# Mutating a nanobody against a bacterial transcriptional regulator

The starting design is a 122-residue nanobody that sits against a transcriptional regulator from Pseudomonadota, possibly a single domain of it. CDR2 lies across target helices and an adjoining loop, while CDR3 mostly follows loops.

Target: MGIIKKETNVTPTFSEKPTPEEVKAARINAGLTQVQAAARFGYSLRNWQAKEDAGSNGRSLSIGEYELLLLMGNSHPTLVATHRVVTKLTNK

Starting nanobody: QVQLQESGGGLVQAGGSLRLSCAASGSIFSIATMGWYRQAPGKEREFVATIFTNLNTYYADSVKGRFTISRDNAKNTVYLQMNSLKPEDTAVYYCAVRARVRGVPGPLQKYWGQGTQVTVSS

Structure prediction before any mutation:
């Protein structure tokens, strides 16, 4: 009887980085403007725009960044993301 | 192993409509995005439309408003409804999916169909 091997987080979800068109599609699917996406991912607007431009040679998102973008758009193939529930104490 | 079979191509006059289908078969564990691409003679393959697991869609500007992508997850099939066709839409249309094969560990792979010819006469 073999041990069923657990799928782990060490294997990339995709075999290759997204294309610029895939990045743009995923951003729109997530409901983000380019300004919002750049801010969320820690890029300048210009750098983000390069990731969606096929003519900007090699500037696409990493696989992990693409996964986060898909999670934000509720379209990741195997994972869902939810906001952590935070109970706040208020002074008001 | 994932195999993609396109159908529905053919010859149509400008202003006409066609509906393409692409069925994915094989030992499929999961399918993420599904999409359509096209390649005209002497040109590079270009993006047409994609549909996400949440059914949101994204279209190339050249087809927006005329083409509609949809999917039937029960049949692992993606469709492309093409209305108001123009001679410039003449191309071989390919479907593509990102999918994981059952029992094969590792990342989702991109699989391509063999293509179906769409010819729009003036």
């Amino acid at each position: 009887m073999g041990i069923i091997k657990k799928e782990t987080n060490v294997t990339p979800t995709f075999s290759e980085k997204p294309t610029p068109e895939e990045v743009k599609a995923a951003r729109i699917n997530a409901g983000l403007t380019q300004v919002q996406a750049a801010a969320r991912f820690g890029y300048s607007l210009r750098n983000w725009q390069a990731k969606e431009d096929a003519g900007s040679n090699g500037r696409s998102l990493s696989i992990g960044e693409y996964e986060l973008l898909l999670l934000m758009g509720n379209s990741h193939p195997t994972l869902v993301a939810t906001h952590r529930v935070v109970t706040k104490l208020t002074n008001k | 192993q994932v195999q993609l079979q396109e159908s529905g191509g053919g010859l149509v006059q400008a202003g006409g409509s066609l509906r393409l289908s692409c069925a994915a078969s094989g030992s499929i564990f999961s399918i993420a995005t599904m999409g359509w691409y096209r390649q005209a003679p002497g040109k590079e393959r270009e993006f047409v439309a994609t549909i996400f697991t949440n059914l949101n869609t994204y279209y190339a500007d050249s087809v927006k408003g005329r083409f509609t992508i949809s999917r039937d997850n029960a049949k692992n099939t993606v469709y492309l409804q093409m209305n108001s066709l123009k001679p410039e839409d003449t191309a071989v249309y390919y479907c593509a999916v990102r999918a994981r094969v059952r029992g094969v560990p590792g990342p989702l792979q991109k699989y391509w169909g063999q293509g179906t010819q769409v010819t729009v006469s003036s």

Numbering is sequential along each chain, with no antibody scheme. The binder's Phe52 and Tyr58 cover the helix around target Ala25, and its Arg98 and Lys110 pair with target Glu22. All structures and binding effects here are computed predictions, not experimental findings. Each trial mutates the parent sequence, meaning the best binder so far.

## Trial 1

Asparagine 56 goes to glutamine and leucine 108 to isoleucine. Asn56 hydrogen-bonds to target Asn29, while Leu108 pairs backbones with target Thr13 and Ser15 and touches Pro77. Relative to the parent sequence, the pair is predicted to be neutral for binding, and is dropped. Gln56 touches Asn29 without the hydrogen bond, and Ile108 keeps the backbone pairing while adding target Phe14.

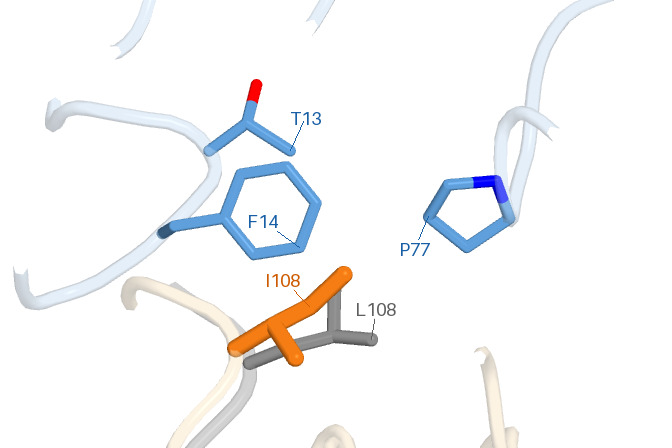
Leucine 108 to isoleucine, with the old side chain gray, the new one orange, and target Thr13, Phe14 and Pro77 blue. These views use one predicted model apiece and draw its polar contacts as dashes; the text goes by what most predictions agree on, which may be fewer bonds.

## Trial 2

Glycine 106, which grazes target Glu7 and Thr11, becomes arginine. The variant ties with the parent sequence on predicted affinity and is set aside. Arg106 only brushes Thr11, so its charge apparently finds no partner in this pose.

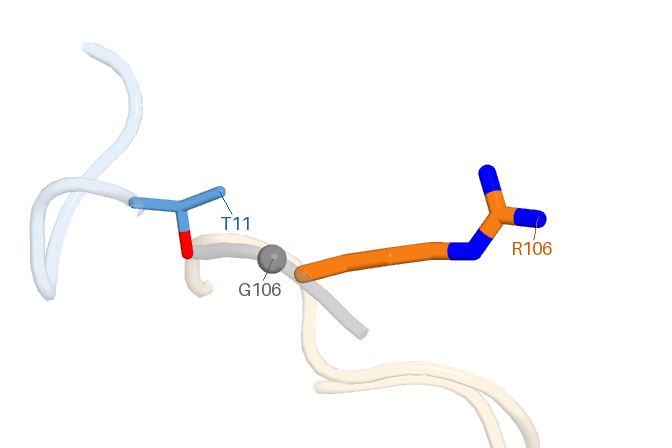
Glycine 106 to arginine, with target Thr11.

## Trial 3

Phenylalanine 52 goes to tryptophan and tyrosine 58 to glutamate. Phe52 rests against target Ala25, Ala26, Asn29, Leu70 and Ser75, and Tyr58 against target Lys24, Ala25 and Ile28. Predicted binding goes down, and no reliable pose emerges. Tryptophan may be too bulky, or glutamate too polar for this largely nonpolar patch.

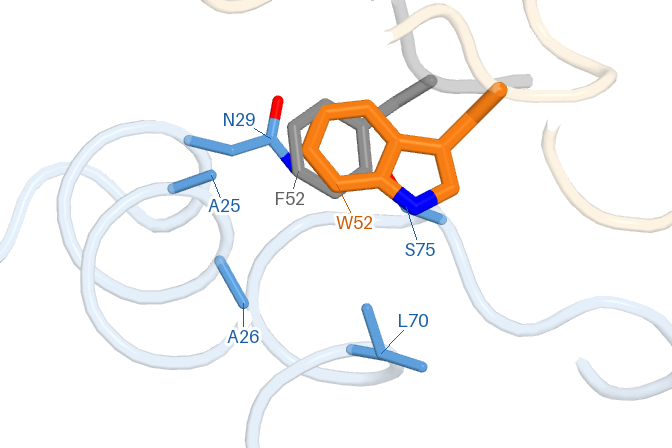
Phenylalanine 52 to tryptophan, with target Ala25, Asn29 and Leu70.

## Trial 4

Asparagine 54 goes to lysine and arginine 100 to tyrosine. Asn54 hydrogen-bonds to target Asn29 and the Gly73 backbone; Arg100 forms a salt bridge with target Glu7. The predicted call: far worse. The pose is uncertain, but a long lysine plausibly cannot reproduce the short amide's bonds.

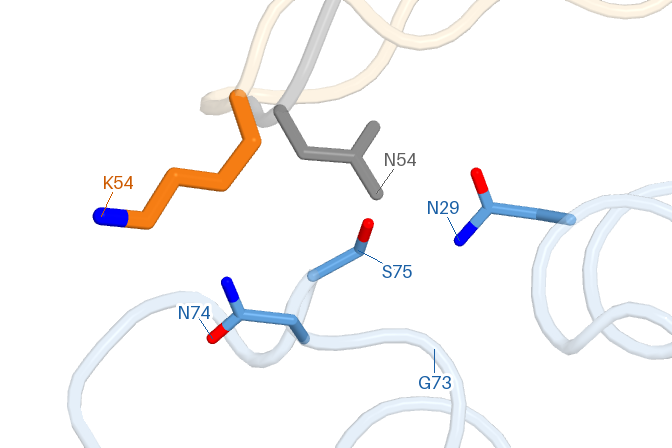
Asparagine 54 to lysine, with target Asn29 and Gly73.

## Trial 5

Alanine 32, which touches target Pro77, becomes valine. This is expected to be detrimental to binding relative to the parent sequence. There is no dependable structure to inspect, though a branched side chain may crowd the proline.

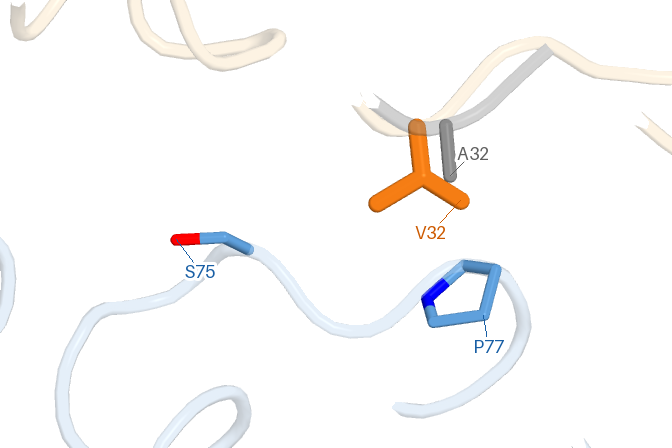
Alanine 32 to valine, with target Ser75 and Pro77.

## Trial 6

Arginine 100 goes to threonine and lysine 110 to glutamate. The old residues form salt bridges with target Glu7 and Glu22, respectively. The variant loses heavily on predicted affinity and cannot be placed with confidence. Repulsion between Glu110 and target Glu22 is a reasonable suspect, although neither mutation is isolated.

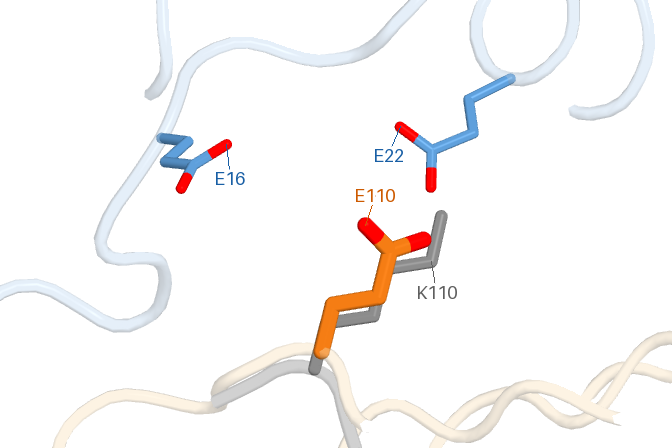
Lysine 110 to glutamate, with target Glu16 and Glu22.

## Trial 7

Phenylalanine 29, a CDR1 residue with no persistent target contact, becomes arginine. Predicted binding goes up, and Arg29 enters the parent sequence. It makes no lasting contact either, so the contacts do not explain the gain.

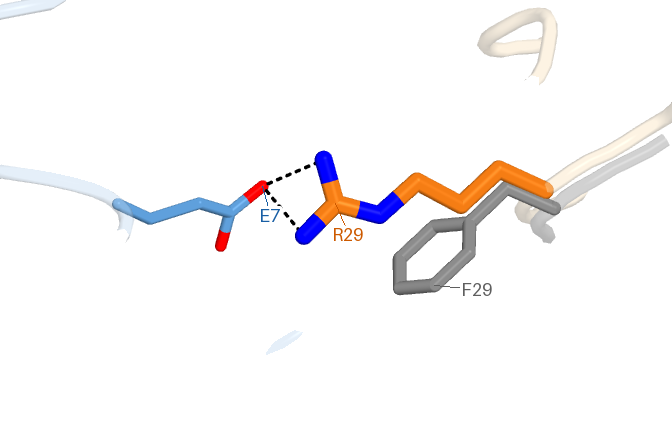
Phenylalanine 29 to arginine, with target Glu7.

## Trial 8

Alanine 32, beside target Pro77, goes to serine, and lysine 110, paired with target Glu22, goes to arginine. The computed call: better, and both carry forward. Ser32 still touches Pro77, while Arg110 bridges to target Glu16 as well as Glu22. Its broad, positively charged tip may suit this acidic patch, but serine could share the credit.

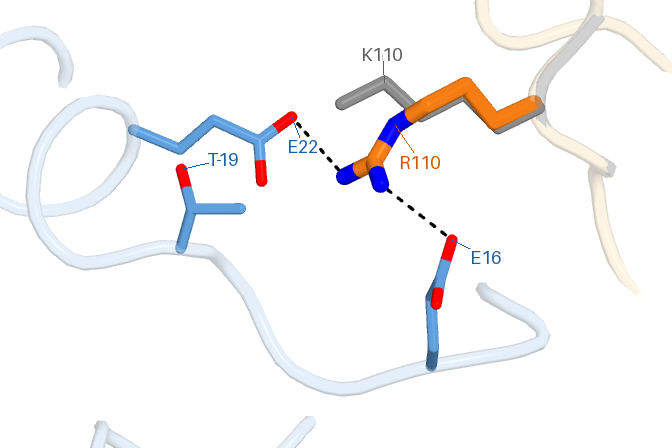
Lysine 110 to arginine, with target Glu16, Thr19 and Glu22.

## Trial 9

Asparagine 54 goes to serine and leucine 108 to asparagine. Asn54 links target Asn29 and Gly73, and Leu108 lies against target Thr13, Phe14 and Pro77. The pair is predicted to be strongly detrimental to binding. Ser54 bonds to target Asn29 and Ser75, losing Gly73, while Asn108 keeps the backbone pairing. The cost may come from that lost bond or from burying a polar amide in place of leucine.

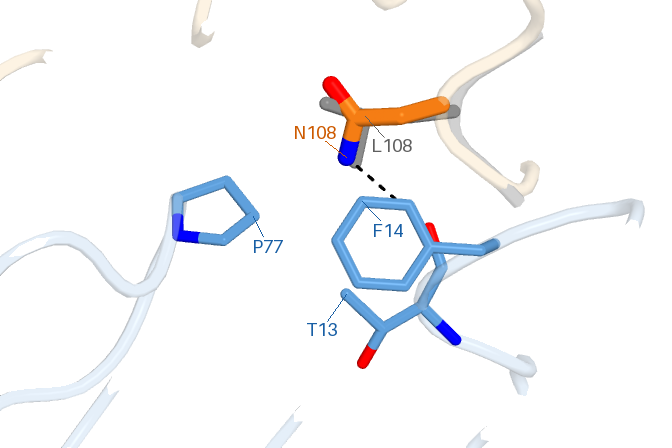
Leucine 108 to asparagine, with target Thr13, Phe14 and Pro77.

## Trial 10

Threonine 50, in CDR2 and just within reach of target Ala25, becomes serine. The variant ties on modelled affinity, so threonine stays. Serine's contact is equally marginal, suggesting that the lost methyl group does little.

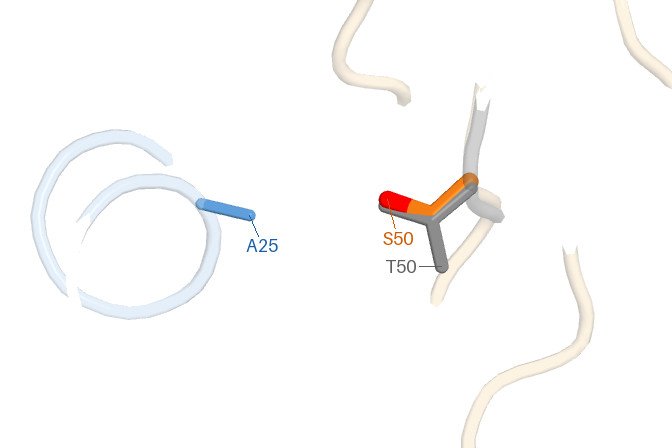
Threonine 50 to serine, with target Ala25.

## Trial 11

Threonine 53 goes to leucine and arginine 110 to histidine. Thr53 hydrogen-bonds to the backbone of target Ser75, and Arg110 pairs with target Glu16 and Glu22. Predicted binding is down against the parent sequence. Leu53 touches Ser75 without bonding, and the mostly uncharged His110 offers only a hydrogen bond to Glu22. Either loss could account for the drop.

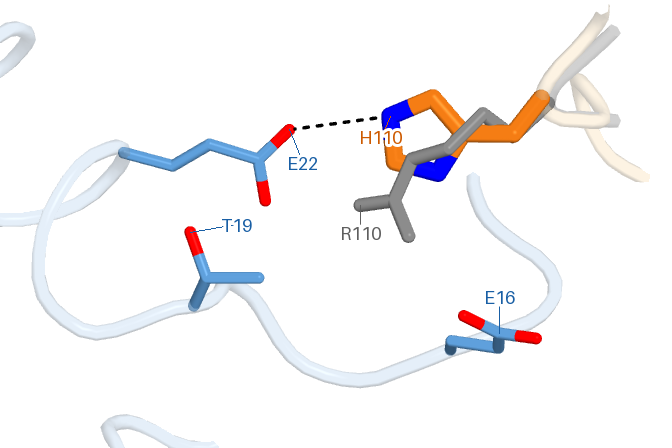
Arginine 110 to histidine, with target Glu16 and Glu22.

## Trial 12

Arginine 100, paired with target Glu7, goes to glycine, and leucine 108, against target Thr13, Phe14 and Pro77, goes to isoleucine. The predicted call: no real difference, and neither is kept. Ile108 touches the same residues, while Gly100 holds no stable contact. The Glu7 salt bridge therefore looks dispensable, which points toward positions 54 and 110 in trials 4 and 6.

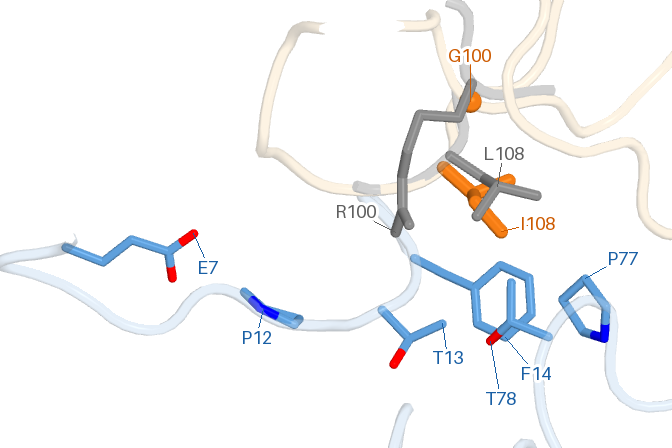
Leucine 108 to isoleucine and arginine 100 to glycine, with target Glu7, Thr13, Phe14 and Pro77.

## Trial 13

Asparagine 56, hydrogen-bonded to target Asn29, becomes leucine. This is expected to be very detrimental to binding, and the pose is unresolved. Glutamine also gives up that bond in trial 1 without evident cost, so the trouble may be leucine's nonpolar, branched side chain.

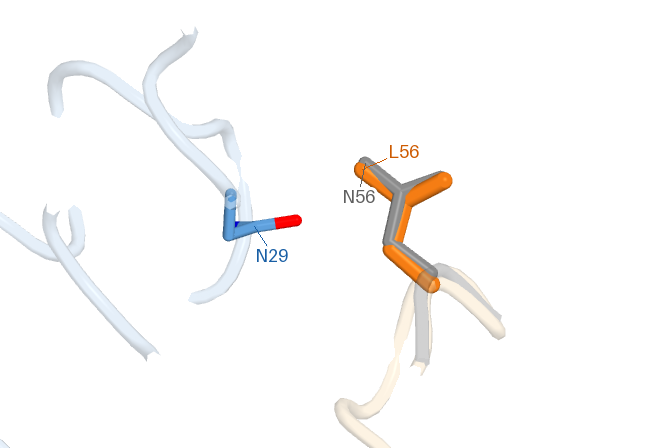
Asparagine 56 to leucine, with target Asn29.

## Trial 14

Arginine 100, still paired with target Glu7, becomes phenylalanine. The variant wins on predicted affinity and becomes the parent sequence. Phe100 settles against target Glu67, His76 and Pro77, where burying a ring probably pays more than the salt bridge does. Other CDR3 contacts change too: Pro107 reaches target Ile63, and Leu108 loses its backbone bond to target Thr13.

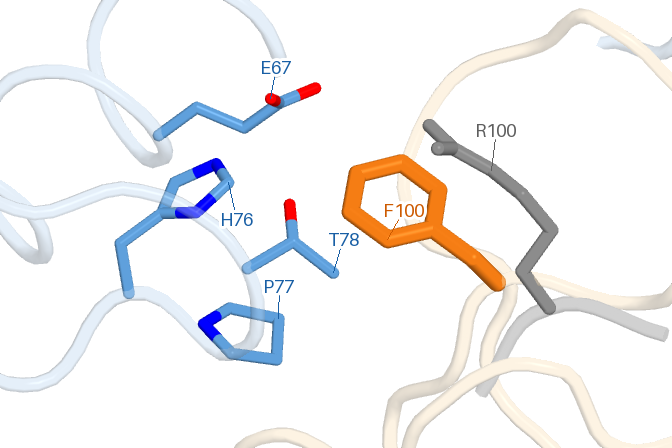
Arginine 100 to phenylalanine, with target Glu67, His76 and Pro77 and the old binder overlaid on the new pose.

## Trial 15

Phenylalanine 52 goes to valine and leucine 108 to aspartate. Phe52 covers the patch around target Ala25 and Leu70; Leu108 now touches target Glu67 and bonds through its backbone to target Ser15. Predicted binding falls sharply, with no trustworthy pose. Valine may leave a gap, and aspartate may be repelled by Glu67.

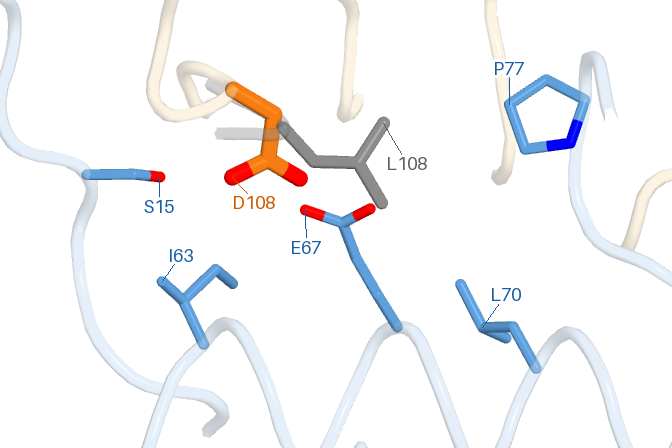
Leucine 108 to aspartate, overlaid on the earlier pose, with target Ser15, Ile63, Glu67 and Leu70.

## Trial 16

Proline 105 goes to serine and glycine 106 to arginine. Pro105 has no consistent contact, and Gly106 skims target Thr13. The computed call: better, and both are kept. Ser105 likewise has no regular partner, but Arg106 lies against target Phe14. Leu108 also gains target Ile63, and Arg98 bonds to the backbone of target Lys17. Arg106 alone is neutral in trial 2, so the gain may depend on removing proline's backbone constraint or on the loop arrangement that comes with Phe100.

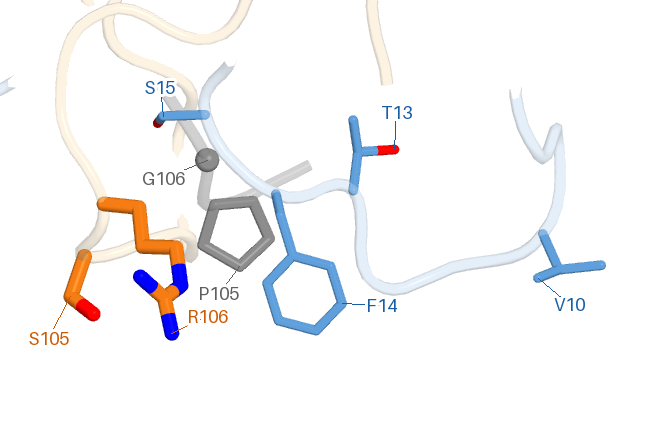
Glycine 106 to arginine and proline 105 to serine, with target Thr13, Phe14 and Ser15.

## Trial 17

Leucine 108, now nestled among target Ile63, Tyr66, Glu67 and Leu70, becomes alanine. Relative to the parent sequence, this is predicted to be highly detrimental to binding. The pose shifts: Ala108 pairs backbones with target Thr13 and Ser15, and Phe100 loses target His76. A methyl group is probably too small to fill the hydrophobic site on the helix.

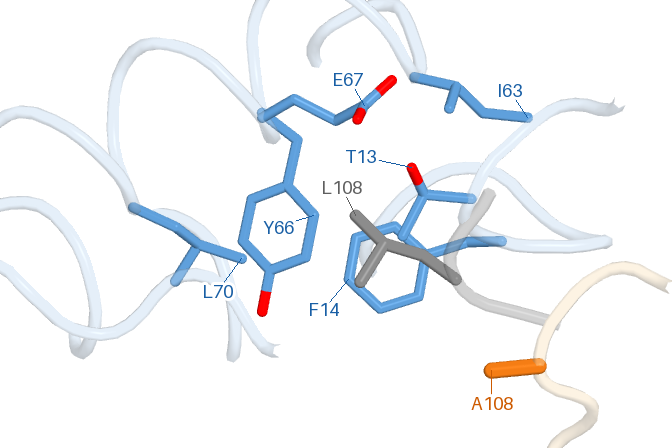
Leucine 108 to alanine, with target Thr13, Ile63, Tyr66 and Leu70.

## Trial 18

Threonine 33 goes to arginine and tyrosine 58 to lysine. Thr33 lightly contacts target Tyr66 and Leu70, while Tyr58 covers target Lys24, Ala25 and Ile28. The variant loses badly on predicted affinity, and its placement is unclear. Arg33 may crowd the interface, while Lys58 gives up the ring and could repel Lys24.

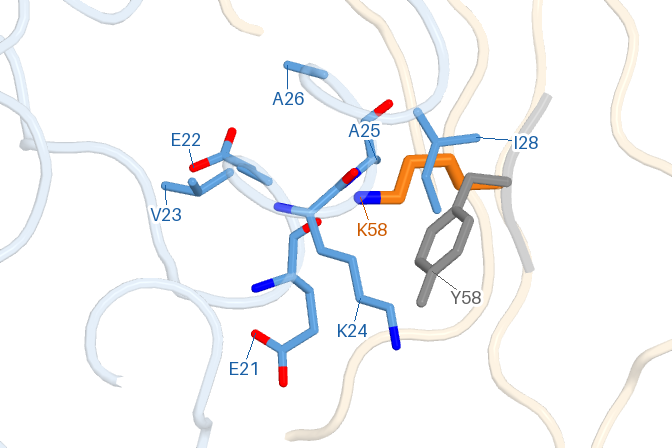
Tyrosine 58 to lysine, overlaid on the earlier pose, with target Lys24, Ala25 and Ile28.

## What this target wants

The best design comes from trial 16 and is predicted to bind far better than the start, with a confidently modelled interface. It carries Arg29, Ser32, Phe100, Ser105, Arg106 and Arg110.

Final nanobody: QVQLQESGGGLVQAGGSLRLSCAASGSIRSISTMGWYRQAPGKEREFVATIFTNLNTYYADSVKGRFTISRDNAKNTVYLQMNSLKPEDTAVYYCAVRAFVRGVSRPLQRYWGQGTQVTVSS

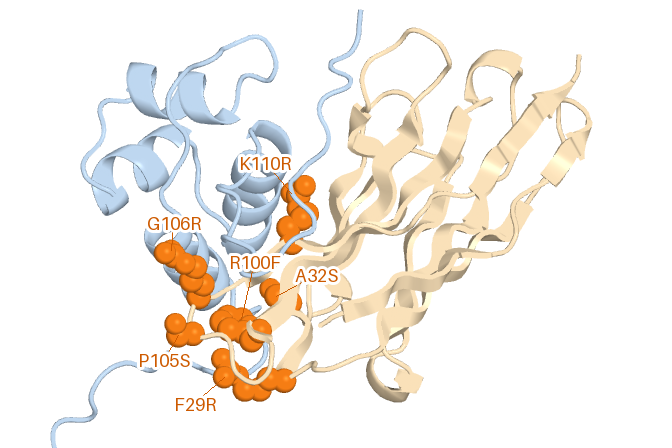
The final complex, with the target pale blue, the binder pale orange and the mutated side chains as orange spheres.

In CDR2, the predictions favor aromatic Phe52 and Tyr58 over the helix around target Ala25, with polar residues at 53, 54 and 56 facing target Ser75, Gly73 and Asn29. In CDR3, they favor phenylalanine at 100 against target His76 and Pro77, a leucine-sized hydrophobic residue at 108, and positive charge at 110, alongside Arg98, facing target Glu22. They also favor a small residue at binder position 32, the Ser105 and Arg106 pair, and, for unexplained reasons, Arg29.

On the binder, the predictions argue against valine at 32, leucine at 56 and alanine at 108, each tested alone. With less certainty, because the mutations come in pairs, they also disfavor resizing Phe52, charging position 58, replacing Asn54, making 108 polar and removing the positive charge at 110.